A phenylalanine on a beta strand, beside a helix rich in aromatic and charged side chains, marks the centre of this site. The target is an HdeA/HdeB family protein from Pseudomonadota, and its partner is a 64-residue minibinder. Nothing here is measured in a laboratory: the structures and the effect of every substitution are computed.

Target: MAMLFKAKRVWVVAFVLGLGHATASDVQARECTRLAFSVNDYGIEIPRRDSQRLLDAYIKEWTAERGITNYTVGKKEVSCELFLDFGFFDEHTCRAEAPVCW

Starting binder: QTELQREMMKEIMELMKKLGGKSASVAMEYPDEEQKRLAKMSPEERQMAMQLRGLKAAAKAAAA

Modelled complex:
Amino acid sequence: MAMLFKAKRVWVVAFVLGLGHATASDVQARECTRLAFSVNDYGIEIPRRDSQRLLDAYIKEWTAERGITNYTVGKKEVSCELFLDFGFFDEHTCRAEAPVCW
Amino acid sequence: QTELQREMMKEIMELMKKLGGKSASVAMEYPDEEQKRLAKMSPEERQMAMQLRGLKAAAKAAAA
């Protein structure tokens, strides 16, 4: 049994409880959060695009569950890391993040 | 490992199989009641809950 997982690290977790600092951005931003979505899939293009699309859907769902209808989404950041490389194909994990204020 | 962790892990594995092995997870920085409940969990339980939420969102998007 070869558990050769590299210790890429448990990025998935996160520091999610960091520092939501509700600083005014444009107008009178009252509260802000930072939402992220990570996807692992074949290649890099698919997980890169999917993480962004699923982040958008997550933001809509997250805000809807809380009754937040007037919100703004800040700049999205996307980063990808190689997860597996089998020579003839590879997989990446991509993470899209964005601040959401209301 | 608690009973809650075992149940979440089973659900995670089932969703990953339905998604063809795709893995997903969410993360959030937040000041609301949901995060307060999550904060009462162990760090591992919080991580699993966020992974489960991501997999459910991905499955919903794939079904649509």
């Amino acid at each position: 049994m070869a558990m050769l997982f590299k210790a890429k690290r448990v990025w998935v977790v996160a520091f999610v409880l960091g520092l939501g600092h509700a600083t005014a951005s444009d107008v009178q931003a009252r509260e802000c959060t930072r939402l992220a979505f990570s996807v692992n899939d074949y290649g890099i293009e698919i997980p890169r695009r999917d993480s962004q699309r699923l982040l958008d859907a997550y933001i809509k769902e997250w805000t809807a569950e809380r009754g937040i209808t007037n919100y703004t989404v800040g700049k999205k950041e996307v980063s990808c890391e190689l997860f597996l490389d089998f020579g003839f194909f590879d997989e990446h994990t991509c993470r899209a993040e964005a601040p959401v204020c209301w | 490992q608690t009973e809650l962790q075992r149940e979440m892990m089973k659900e995670i594995m089932e969703l990953m199989k339905k998604l063809g092995g795709k893995s997903a997870s969410v993360a959030m920085e937040y000041p609301d009641e949901e995060q307060k409940r999550l904060a009462k969990m162990s760090p591992e339980e919080r991580q699993m809950a966020m992974q489960l939420r991501g997999l459910k969102a991905a499955a919903k998007a794939a079904a649509a």

Binder residues 23 to 28 form a strand that pairs with the target's strand through backbone hydrogen bonds. The phenylalanine, target F37, meets binder A24 and V26, along with A57 from the binder's third helix. Salt bridges flank this patch.

Step 1 makes K22Q and A24G in the starting binder, and predicted binding is greatly reduced. Binder K22 lies against target V39 and forms salt bridges with target D41 and D50, while binder A24 rests on target F37. Glutamine lacks the charge and glycine the methyl group, so either loss could matter. The variant cannot be placed reliably, leaving its contacts unknown.

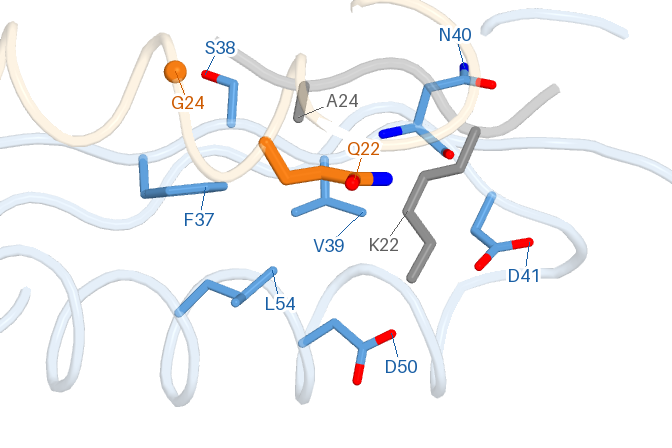
K22Q and A24G overlaid on the earlier pose near target F37, D41 and D50, with old side chains gray, new ones orange and target residues blue. Each close-up shows one of several predicted models, with close polar atoms joined by dashes; the discussion ignores those that don't recur across predictions.

Step 2, A27S, is predicted to boost binding and becomes the running best. Alanine and serine make the same backbone hydrogen bond with target A36, so the contacts do not explain the gain.

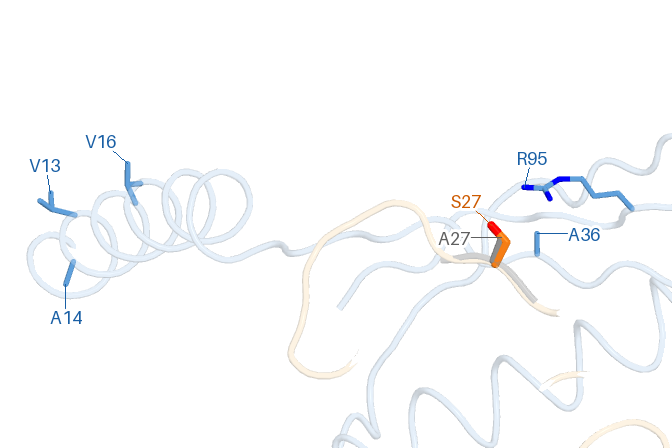
A27S beside target A36 and R95.

Step 3 combines Y30I and G54A, and predicted binding is sharply reduced. Binder Y30, in the loop after the strand, lies against target C32 and T33; binder G54, in the third helix, only grazes target F37. No dependable pose emerges, and either the lost ring or crowding from the new methyl group could be responsible.

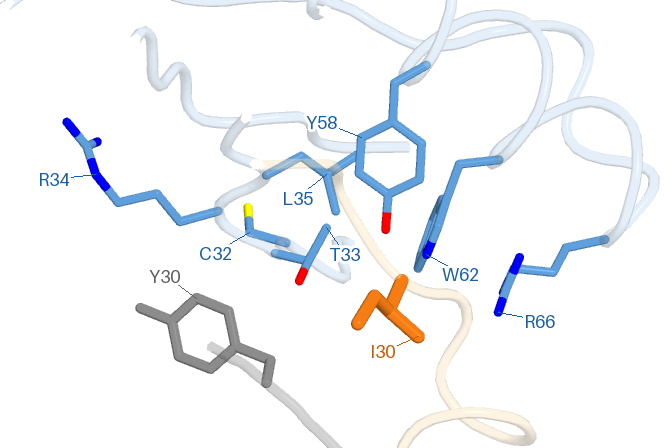
Y30I overlaid on the earlier pose near target C32 and T33.

In step 4, S27K with G54Y is predicted to diminish binding greatly. Lysine could in principle keep the backbone bond to target A36, while tyrosine may not fit where glycine approaches target F37. The variant's placement is uncertain, and the two effects cannot be separated.

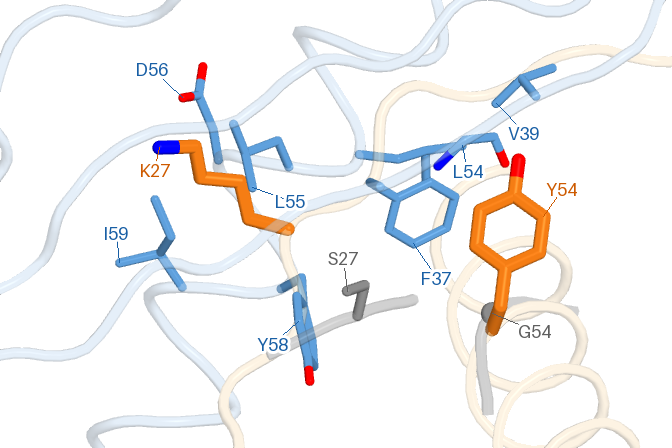
S27K and G54Y overlaid on the earlier pose near target F37, L54 and Y58.

Step 5 pairs R53E with K60N, leaving predicted binding much reduced. Binder R53 leans on target Y58 and forms a salt bridge with target E65. Glutamate keeps the packing and adds a hydrogen bond to that tyrosine, but loses the bridge. Binder residue 60 only brushes target E61 before and after. Removing positive charge opposite these target glutamates is the likely cost.

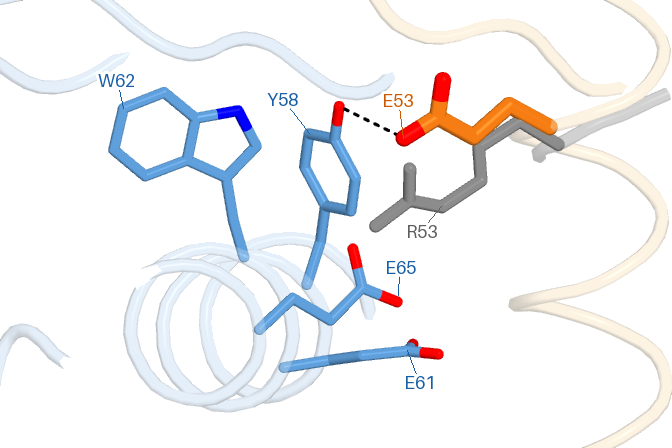
R53E beside target Y58, E61 and E65.

Step 6, A24Y, is predicted to diminish binding severely. The binder's alanine sits directly on target F37, and the tyrosine variant has no trustworthy pose. The space probably accommodates a methyl group but not an aromatic ring.

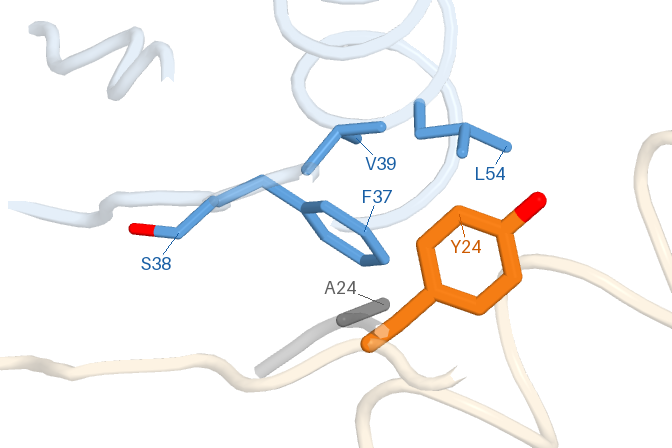
A24Y beside target F37, V39 and L54.

With S25T and S27W in step 7, predicted binding is greatly reduced. These binder serines make backbone bonds with target S38 and A36, respectively. Both replacements generally suit strands, yet the complex is no longer modelled with confidence, perhaps because of added bulk at either position.

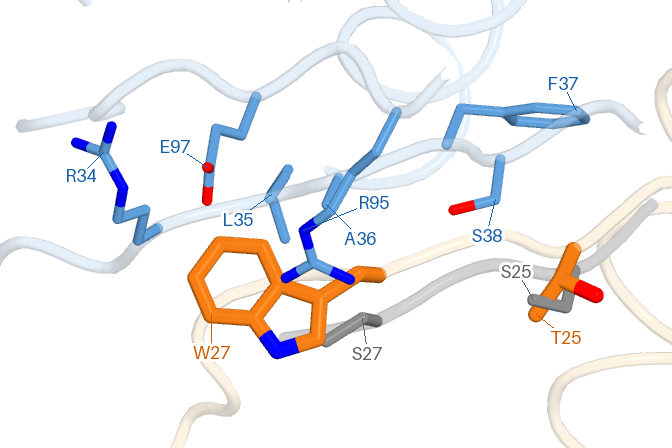
S25T and S27W overlaid on the earlier pose near target A36, S38 and R95.

Step 8 makes S27Y, and predicted binding is essentially unchanged. Tyrosine retains the backbone bond and adds packing against target A36 and R95, while binder R53 no longer sits close to the like-charged target R66. Extra contact need not bring an advantage, and the running best keeps serine.

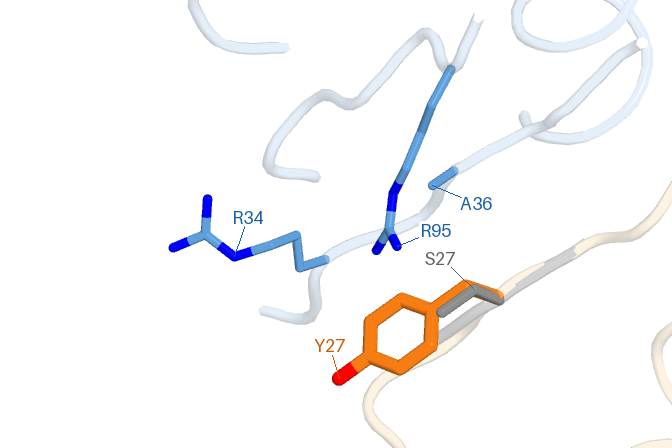
S27Y beside target R34, A36 and R95.

S23A and S25T, in step 9, are predicted to diminish binding sharply. The original residues pair through their backbones with target N40 and S38; the variant's contacts are uncertain. S25T is shared with step 7, which casts suspicion on threonine's branched side chain without isolating it.

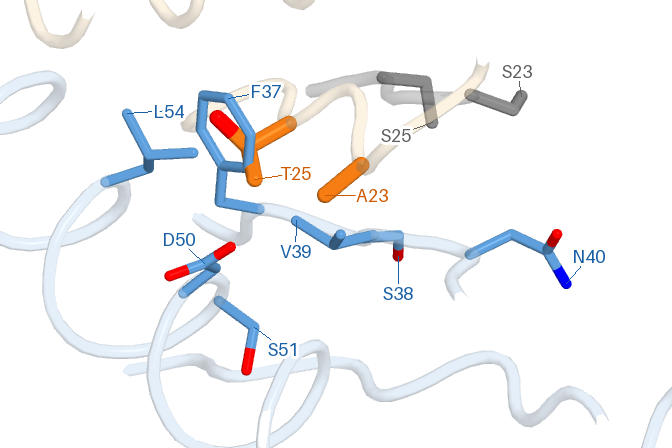
S23A and S25T overlaid on the earlier pose near target S38 and N40.

Step 10 makes Y30D, and predicted binding is much reduced. A short, charged side chain replaces the ring lying on target C32 and T33, and no reliable pose remains. Together with step 3, this suggests that tyrosine's packing helps anchor the binder loop.

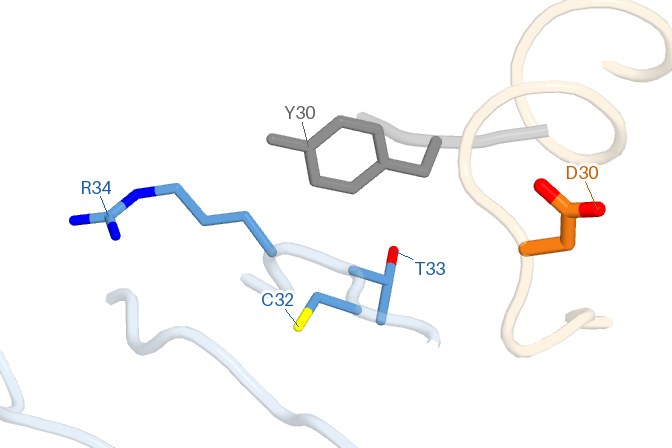
Y30D overlaid on the earlier pose near target C32, T33 and R34.

Step 11, V26A with G54L, is predicted to diminish binding greatly. Binder V26 touches both target F37 and Y58, so trimming it may leave a gap, while leucine may crowd the space beside target F37. Without a dependable pose, both explanations stay open.

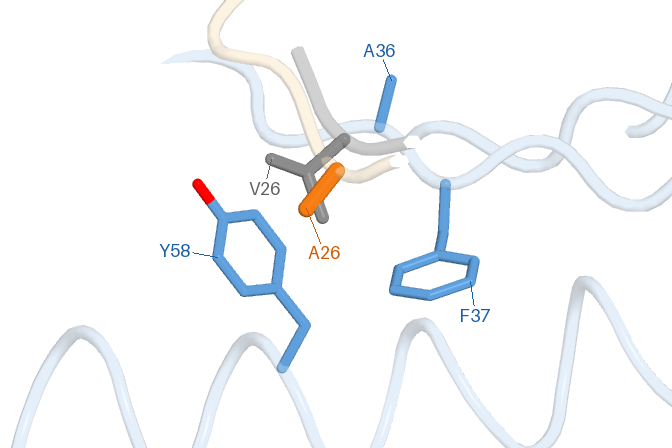
V26A beside target F37 and Y58.

After S23D in step 12, predicted binding is sharply reduced. Binder S23 pairs with the backbone of target N40, but the aspartate variant cannot be positioned confidently. Repulsion from neighbouring target D41 is plausible, as is aspartate's poor fit to strands.

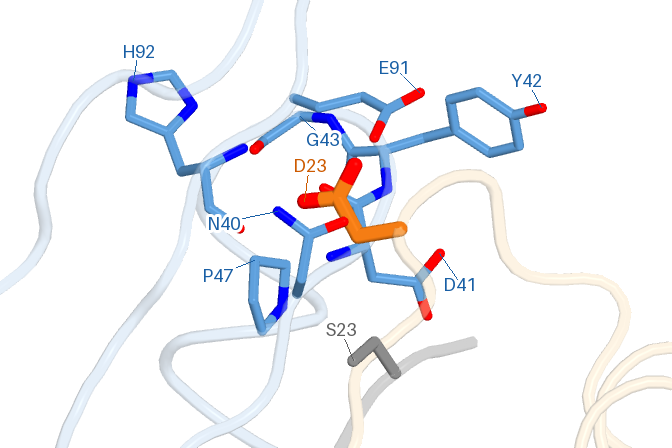
S23D overlaid on the earlier pose near target N40, D41 and E91.

Step 13 combines V26E and D32L, and predicted binding is greatly reduced. One substitution puts a charge where valine meets target F37 and Y58; the other removes the carboxylate that pairs with target R66. Either could explain why the variant finds no clear placement.

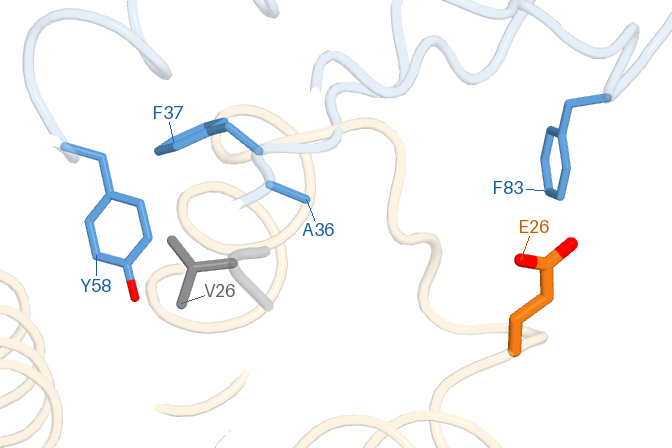
V26E overlaid on the earlier pose near target F37 and Y58.

In step 14, S25L with D32Y is predicted to diminish binding severely. Leucine enlarges the residue paired with target S38, and tyrosine cannot form the salt bridge to target R66. The pose is again uncertain, and neither position is varied alone.

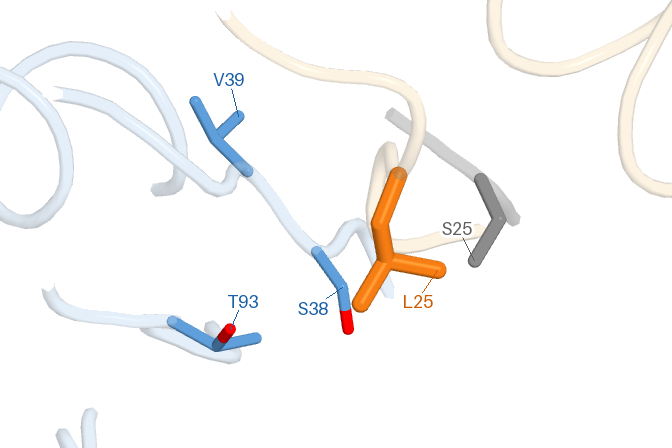
S25L overlaid on the earlier pose near target S38, V39 and T93.

Step 15 makes M16R and A57V, and predicted binding is greatly improved, so both enter the running best. Binder A57 touches target F37, whereas valine also reaches target A57 and Y58, spanning the target's strand and helix. Binder residue 16, in the first helix, has no lasting target contact in either form. Fuller hydrophobic packing is a plausible reason, although the gain belongs to the pair. Binder R53 also loses its close approach to target R66.

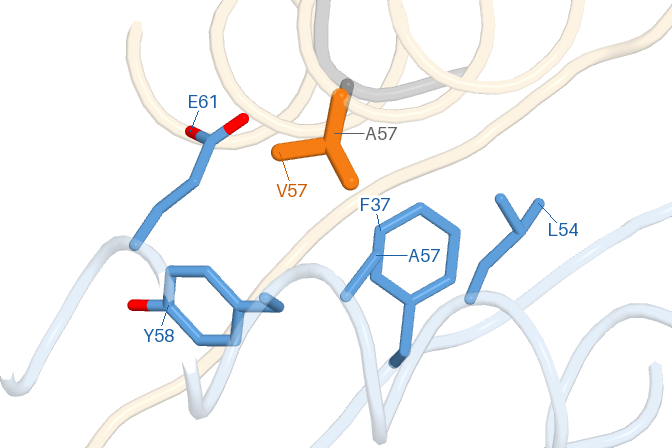
Binder A57V beside target F37, A57 and Y58.

Y30W and K60I, in step 16, leave predicted binding much reduced. Tryptophan does not maintain the tyrosine's contact with target T33, and isoleucine merely brushes target E61, with which lysine forms a salt bridge in the running best. A new hydrogen bond from binder S27 to target R95 apparently cannot compensate.

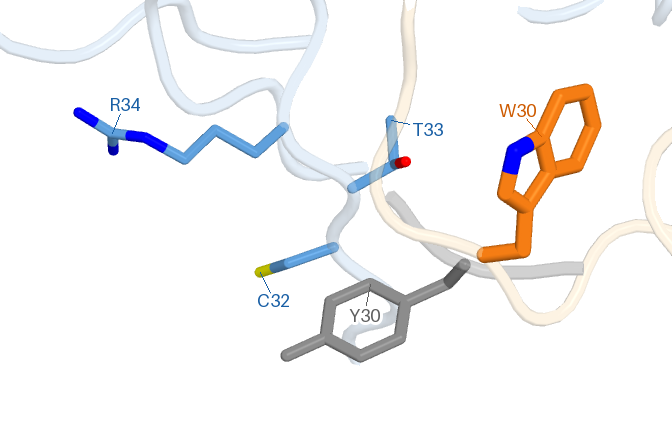
Y30W beside target C32, T33 and R34.

Step 17, V57W, is predicted to diminish binding sharply. Valine nestles among target F37, A57 and Y58, while the tryptophan variant has no reliable pose. This hollow seems to have room for a small branched side chain but not a double ring.

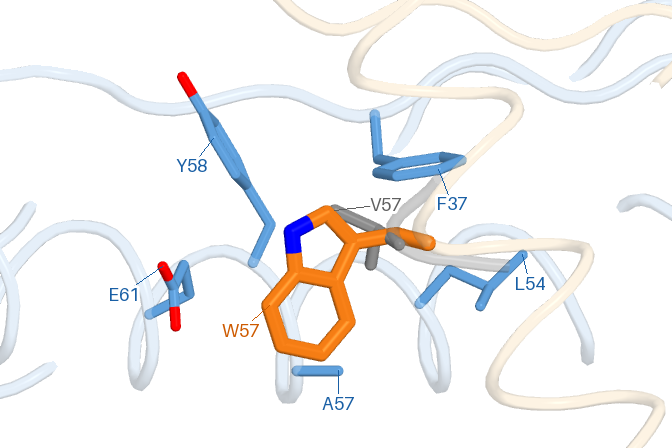
V57W beside target F37, A57 and Y58.

Step 18 combines S27A and M28A; predicted binding is improved, and both are kept. Binder residue 27 retains its backbone bond to target A36. Binder M28 only skims target R34, L35, Y58, W62 and R66, and alanine keeps all but the last of these light contacts, which leaves the gain unexplained. Since S27A reverses step 2, M28A may be the helpful change, but it is not tested alone.

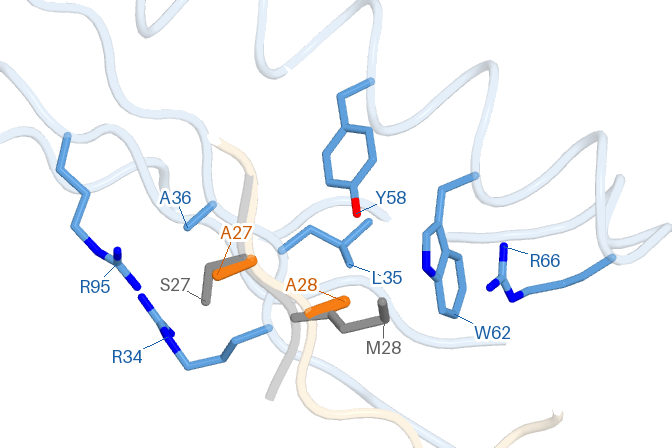
S27A and M28A near target A36, Y58, W62 and R66.

The step 18 variant ranks highest overall, with a confidently modelled interface and predicted binding greatly improved over the start. It carries M16R, M28A and A57V, with binder position 27 back at alanine.

Final binder: QTELQREMMKEIMELRKKLGGKSASVAAEYPDEEQKRLAKMSPEERQMAMQLRGLKVAAKAAAA

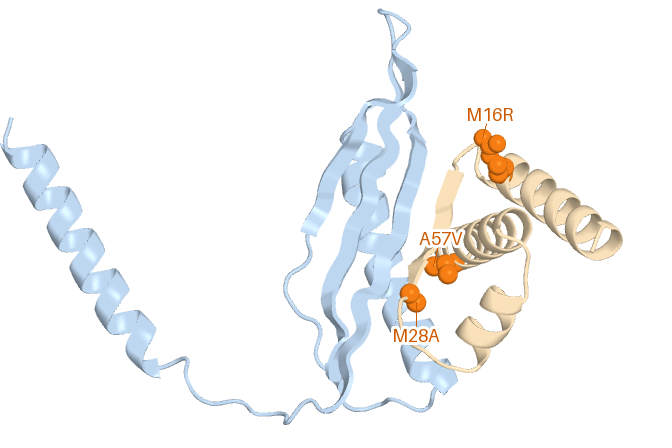
The whole final complex, with the target pale blue, the binder pale orange and side chains that differ from the start as orange spheres.

For this target, the predictions favor a binder strand whose residues 23, 25 and 27 pair with the backbone of target N40, S38 and A36. Serine remains the best-supported choice at the first two, while the third accepts alanine, serine or tyrosine. Around target F37 and Y58, they favor compact nonpolar side chains: binder A24, V26 and V57. Binder position 28 needs no long side chain, whereas position 30 prefers tyrosine, which in the final model hydrogen-bonds to target E31 and lies against target T33, W62 and W102.

At the rim, the favored design keeps complementary charges: binder K22 with target D41 and D50, binder D32 and E34 with target R66, and binder R53 and K60 with the acidic patch of target E61 and E65. The predictions argue most directly against large rings at binder positions 24 and 57 and aspartate at 23 or 30. Less directly, because the evidence comes from paired substitutions, they argue against enlarging binder S25 or G54, shrinking or charging binder V26, and giving up the salt bridges.